The starting design was a 64-residue minibinder that rested mainly its first and third helices against a helical patch of the target, the periplasmic divalent cation tolerance protein from Myceligenerans xiligouense. All structures and outcomes described here were computed, and none was measured in an experiment.

Target sequence: MEGRADPGLVQVTSMFDDEAAALELAEGAVQARLAASAQVEGPITSVYRLEGEIHREREWRLVLKTRPALVDHLVLHVRALHTCDVPEIIVTPIVGAGIEYAAWATGGHDEPTRRTARSPGALS

Starting design: GEIEVKVTEEQRKILVDALLKYLNSPESKEDPEAAKLLRGIYMVLNRGYKTYVIDKDGNVKAKN

In the binder's first helix, Leu20 lay against target Leu76 and Leu23 against target Ala80, while Asn24 touched Leu76 and hydrogen-bonded to its backbone and to target Arg79. Lys29, in the second helix, reached target Asp85. In the third helix, Arg39 hydrogen-bonded to the backbone of target Ala80 and Tyr42 to target His77, and both leaned on target Leu81. Binder Met43 touched the target's Glu24, His77 and Leu81, and binder Arg47 lay over its Gly28 and Gln31. Tyr49, in the following loop, hydrogen-bonded to that glutamine. Edits are numbered on the binder, and each design was compared with the parent sequence, meaning the best one up to that point.

N24E, M43K and N46L together came out behind in the prediction, and the binder could no longer be placed reliably. Glutamate cannot donate a hydrogen bond as Asn24 could to the backbone of target Leu76, and lysine put a charge where Met43 had met target Leu81. Asn46 had only grazed the target's Ala32, Leu34 and His77. Any of the edits could have contributed.

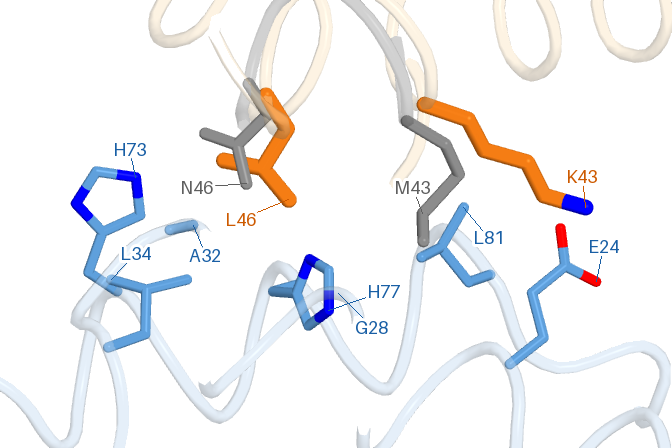
M43K and N46L near target Glu24, His77 and Leu81, with old side chains in gray, new ones in orange and target residues in blue. Throughout, dashed lines are the polar contacts of just the one model drawn; the discussion ignores those that don't recur across predictions.

The design with N24Q, R39H and Y49S was computed to be unfavorable, and its binding mode was uncertain. Each edit altered the reach of a hydrogen-bonding side chain. Glutamine is longer than Asn24, while histidine and serine are shorter than the residues that had reached the backbone of target Ala80 and the side chain of target Gln31. Mismatched distances were a plausible cause.

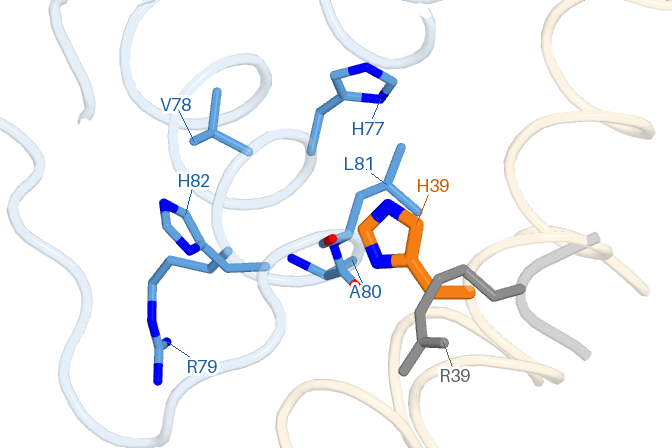
R39H, laid onto the earlier design's pose, beside target Ala80 and Leu81.

L20I, L23Q and N46Y were predicted to be tolerated, with no real change. Ile20 kept the contact with target Leu76 and added His77, Gln23 still lay against target Ala80, and Tyr46 spread over the target's Gly28, Ala32 and His77. Binder Arg47 gained a hydrogen bond to target Gln31, but binder Asn24 lost its bond to target Arg79. Gains and losses may have cancelled, and the parent sequence stayed.

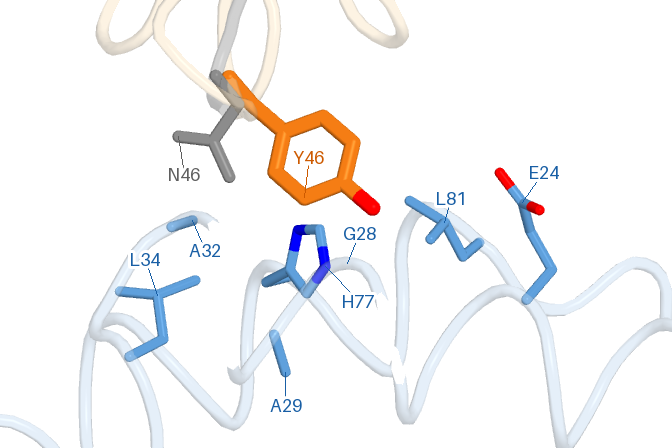
N46Y among target Gly28, Ala32 and His77.

Pairing L23N with N46W was predicted to be damaging and left no dependable model of the complex. Asparagine is shorter than the leucine and glutamine that had reached target Ala80. Tryptophan may have been too broad for the space by target Ala32 and His77, although tyrosine had fitted there.

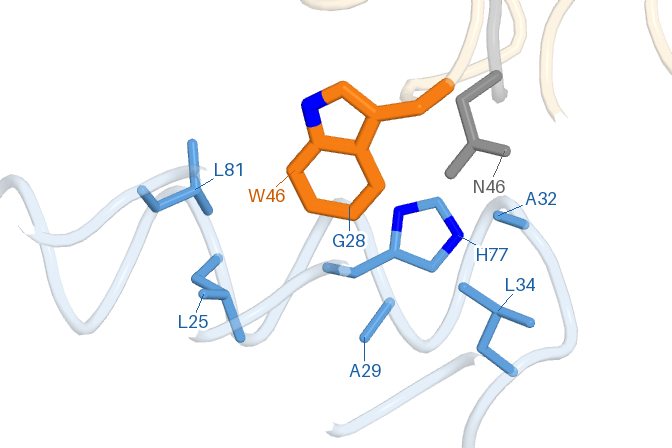
N46W near target Gly28, Ala32, Leu34 and His77.

With L20M, K29S and Y49R, the design fell behind in the prediction, and its placement was unresolved. Methionine remained hydrophobic but was more flexible than the leucine against target Leu76. Serine removed the positive charge near target Asp85, and arginine replaced the ring whose hydroxyl could reach target Gln31. Their separate effects were unknown.

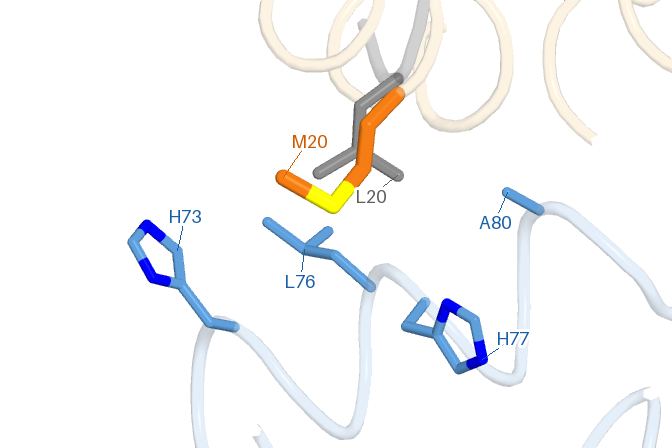
L20M beside target His73, Leu76 and His77.

L23K and K29G were computed to be unfavorable, again without a trustworthy docking position. Lysine brought a charge to the contact with target Ala80, near the like-charged target Arg79. Glycine removed the side chain that had touched target Asp85 and may also have loosened the binder's short second helix.

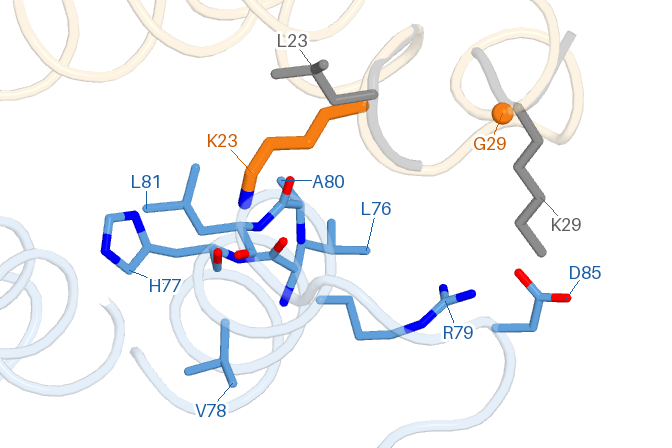
L23K and K29G, laid onto the earlier design's pose, with target Arg79, Ala80 and Asp85.

Combining Y42L and R47H put the design behind in the prediction, with no clear arrangement on the target. Leucine could not make the hydrogen bond from Tyr42 to target His77 and offered less surface to target Leu81. Histidine lacked the long chain that Arg47 had laid across target Gly28 and Gln31. Either loss could have mattered.

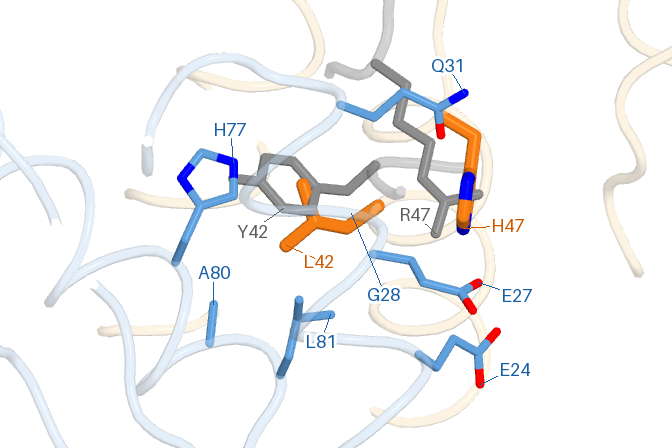
Y42L and R47H facing target Gly28, Gln31, His77 and Leu81.

L38F and M43R came out far ahead in the prediction. Where Met43 had touched the target's Glu24, His77 and Leu81, Arg43 lay against Glu24 and formed a salt bridge with it. Binder Arg47 also gained a salt bridge to Glu24 and a contact with target Glu27, and binder Asn46 now hydrogen-bonded to target His77. Better charge pairing with this acidic stretch was a likely explanation. Position 38 made no lasting contact with the target as either residue, but phenylalanine could have helped within the binder, so the credit belonged to the pair. This design became the parent sequence.

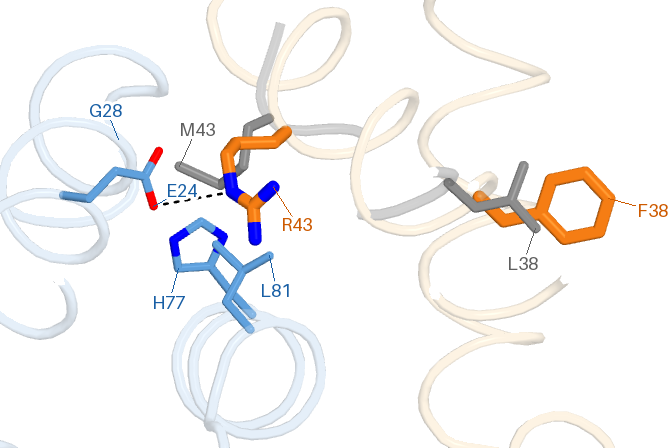
M43R and L38F, with target Glu24, His77 and Leu81.

L20Y with Y42W was predicted to be severely damaging, and the complex lost its definition. Both edits enlarged side chains that met the same target helix, at Leu76 and at His77 and Leu81. The larger rings may have crowded that surface, and tryptophan also lacked the hydroxyl available to bond with His77.

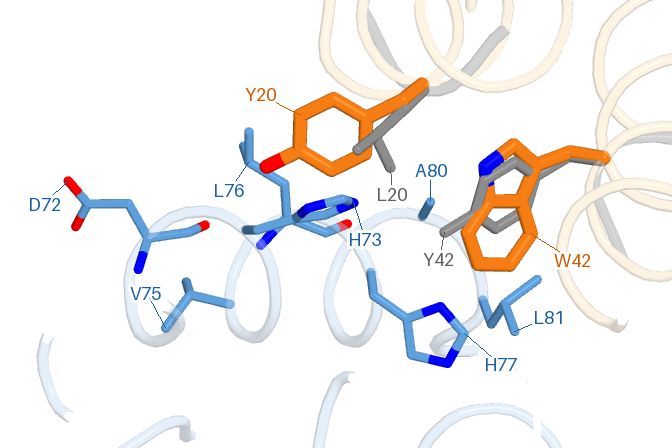
L20Y and Y42W, laid onto the earlier design's pose, against target Leu76, His77 and Leu81.

I3L, K13L and N46S were predicted to be advantageous. Position 3, in the first strand, and position 13, in the first helix, had no persistent target contact before or after. Ser46 only brushed target Ala32 and His77, giving up the hydrogen bond that Asn46 had made to His77. Binder Arg43 stopped lying against target Glu24 and now rested on Leu81, while binder Arg47 lost its contact with target Glu27 and a backbone hydrogen bond to target Gln31. These losses did not explain the gain, which may have arisen within the binder's own fold. All three edits were carried into the new parent sequence.

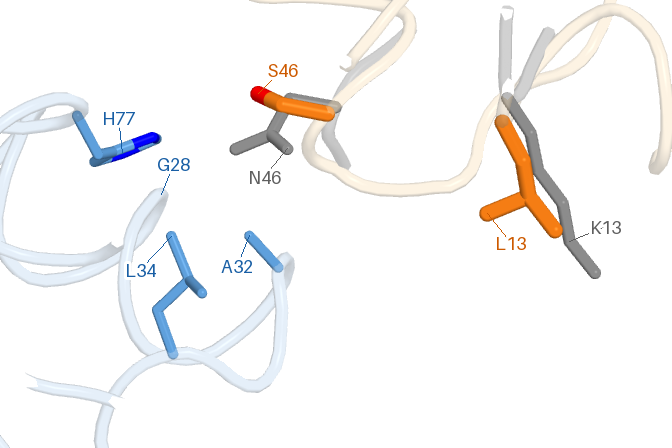
N46S and K13L, with target Gly28, Ala32 and His77.

The edits K29Q and R43W were computed to be unfavorable. Position 29 was by now clear of the target, and remained so. Trp43 kept the contact with target Leu81 and both touched and hydrogen-bonded to target Glu24, but binder Arg47 lost its salt bridge to that glutamate. The bulky, neutral ring may have disturbed a more valuable charge pair.

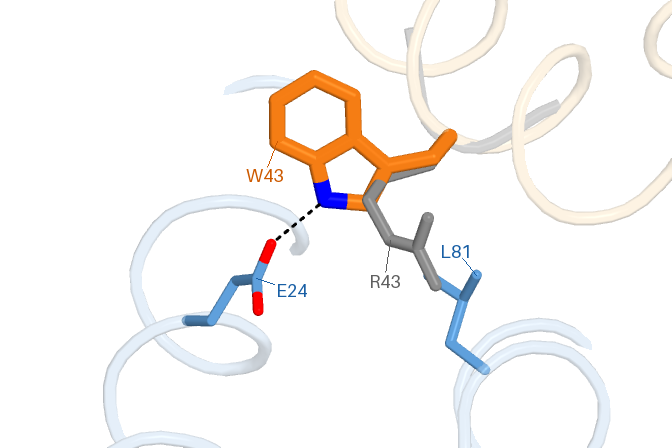
R43W beside target Glu24 and Leu81.

D17E, R43M and S46T came out far behind in the prediction. Position 17 stayed out of contact, the restored Met43 touched target Glu24 and Leu81, and Thr46 skimmed target Gln31 and Ala32. Binder Arg47 lost both its salt bridge to Glu24 and its hydrogen bond to that residue's backbone. Binder Arg39 lay against target Ala80 but no longer bonded to its backbone. The loss of these polar links probably mattered, though it could not be traced to a single edit.

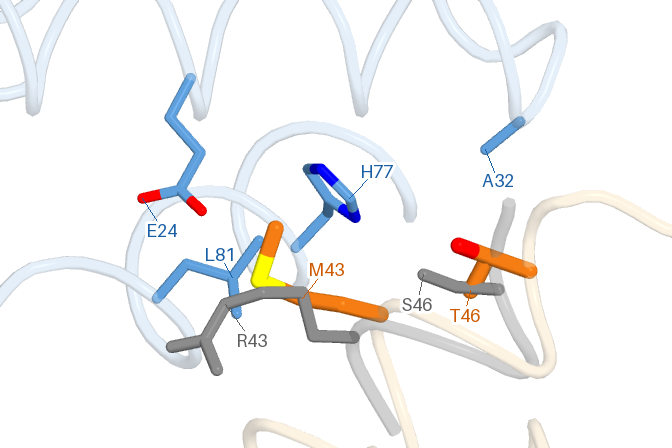
R43M and S46T near target Glu24, Ala32, His77 and Leu81.

E27L and P32K left the prediction essentially level. These binder positions, in the second and third helices, did not engage the target before or after, which probably explained why such different chemistry was accepted. Neither edit was kept.

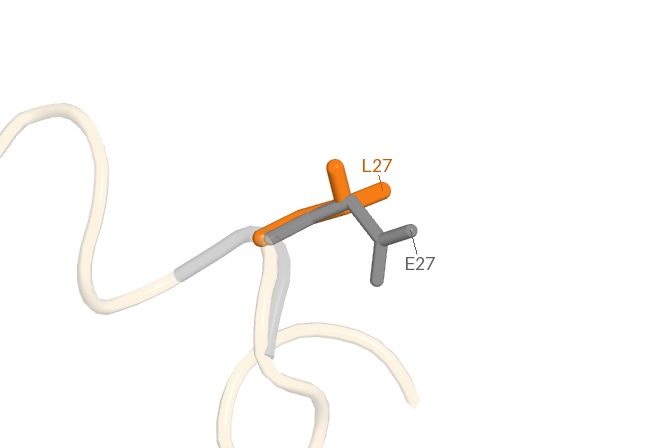
E27L, with no target residue close enough to be drawn.

For L23Q, R39Q and Y42F, the computed result was strongly unfavorable, with no settled binding mode. Gln23 had been tolerated in an earlier combination, which pointed toward the other edits. Gln39 lacked the charge and reach of the arginine that had bonded to the backbone of target Ala80. Phe42 retained a ring to offer target Leu81 but could not hydrogen-bond to target His77.

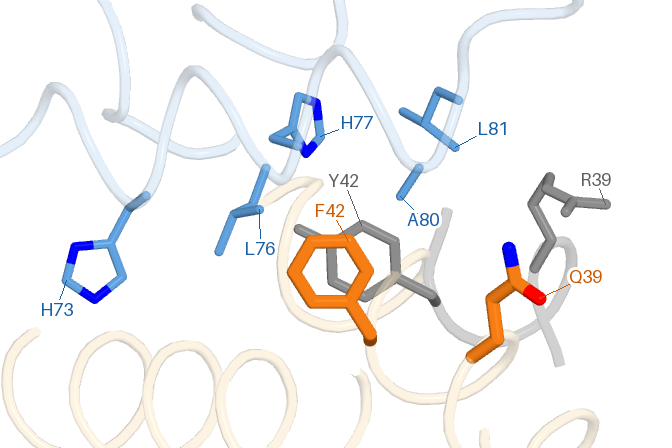
Y42F and R39Q beside target His77, Ala80 and Leu81.

A18I together with E27L was predicted to be tolerated, making no appreciable difference. Both binder positions, in the first and second helices, remained outside the interface, so the added hydrophobic surface had nothing on the target to cover. The parent sequence was retained.

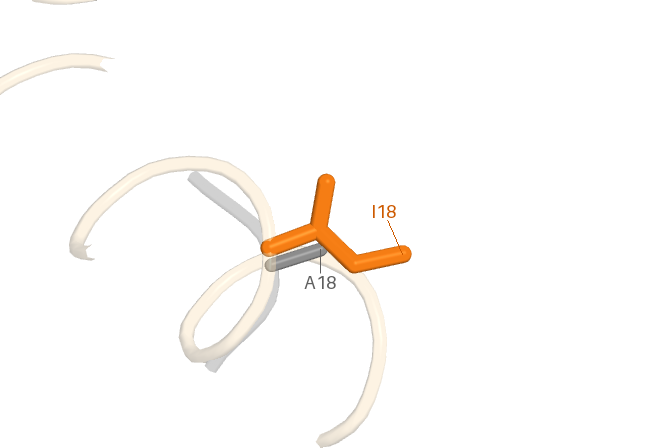
A18I, with no target residue near enough to be drawn.

R39V, Y42W and R47T were predicted to be highly damaging, and the binder had no well-defined place on the target. Valine could not supply the side-chain hydrogen bond to the backbone of target Ala80, and tryptophan again altered the ring at target His77. Threonine could neither form a salt bridge with target Glu24 nor be expected to span Gly28 and Gln31. Much of the third helix's grip was thus changed at once.

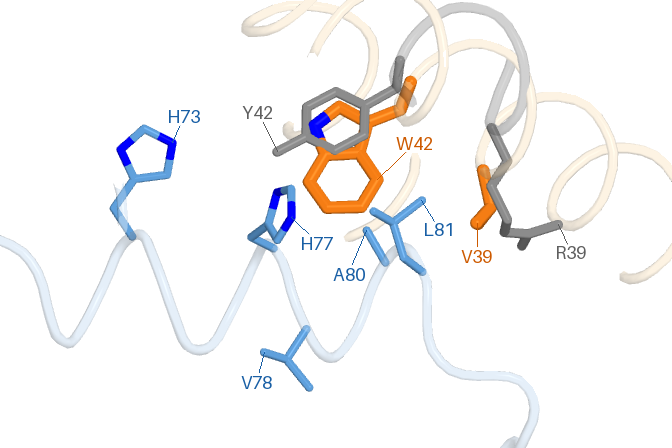
Y42W and R39V, laid onto the earlier design's pose, near target His77, Ala80 and Leu81.

The design carrying L23A, N24D and S46T landed far behind in the prediction and could not be docked with confidence. Alanine probably fell short of target Ala80. Aspartate might have attracted target Arg79, but it lacked the amide with which Asn24 could donate a hydrogen bond to the backbone of target Leu76. Threonine added a branch where Ser46 had only just met the target.

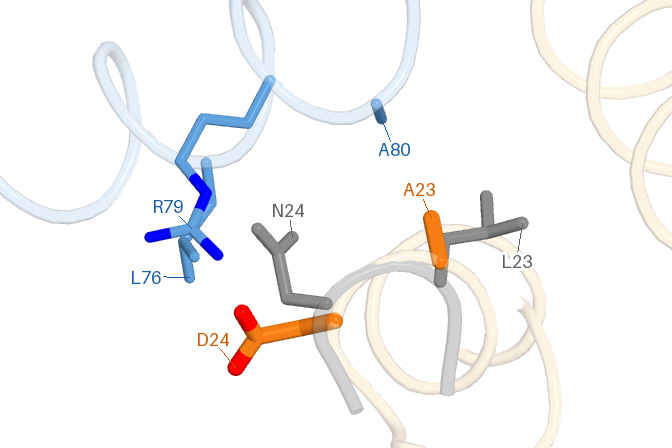
N24D and L23A facing target Leu76, Arg79 and Ala80.

L20A, R43K and S46T were computed to be very unfavorable, with the position of the binder left in doubt. Alanine removed most of the side chain that had covered target Leu76. Lysine preserved the charge of Arg43 but not its flat guanidinium group, which may have suited the space by target Leu81. Thr46 appeared only in designs that fell far behind, but always with other edits, so its own effect stayed uncertain.

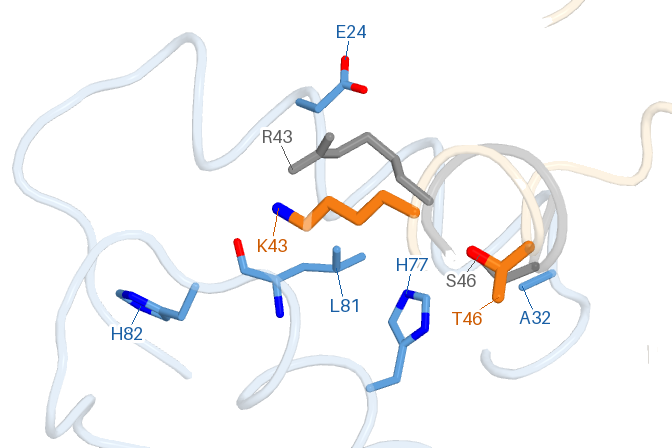
S46T and R43K, laid onto the earlier design's pose, near target Glu24, His77 and Leu81.

The best design overall carried I3L, K13L, L38F, M43R and N46S. It came out far ahead of the starting design in the prediction, with a confidently modelled interface.

Final design: GELEVKVTEEQRLILVDALLKYLNSPESKEDPEAAKLFRGIYRVLSRGYKTYVIDKDGNVKAKN

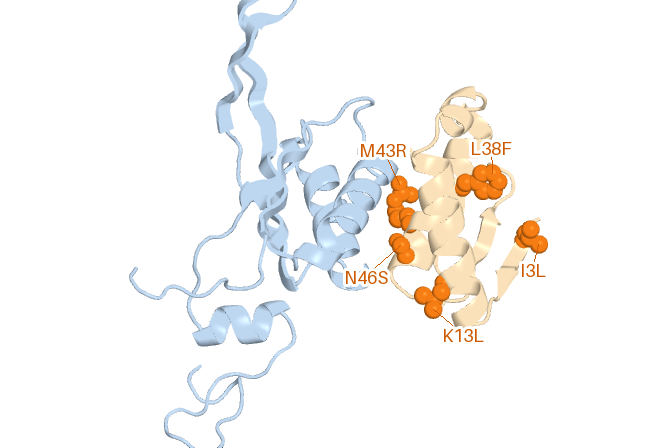
The whole final complex, with the target in pale blue, the binder in pale orange and the side chains that differ from the start as orange spheres.

For this target, the predictions favored moderate hydrophobic contacts held between well-placed polar links. On the binder's first helix, that meant leucine at 20 and 23 against target Leu76 and Ala80, with isoleucine and glutamine, respectively, tolerated in one combination. Asn24 supplied a neutral amide for the backbone of Leu76 and for target Arg79. On the third helix, the favored residues were Arg39 for the backbone of target Ala80, Tyr42 for target His77 and Leu81, Arg43 over Leu81, and Arg47 pairing with target Glu24 while lying across Gly28 and Gln31. Position 46 did not need a firm contact, and a small serine served there.

The predictions went against designs that placed an acid at binder position 24, shortened the arginines at 39 or 47, replaced Tyr42 or Arg43, or put alanine at 20 or 23. Since the edits always came in groups, these were patterns rather than isolated effects. Edits at binder positions 18, 27 and 32 changed little, while Leu3, Leu13 and Phe38 accompanied the predicted gains without any lasting contact with the target.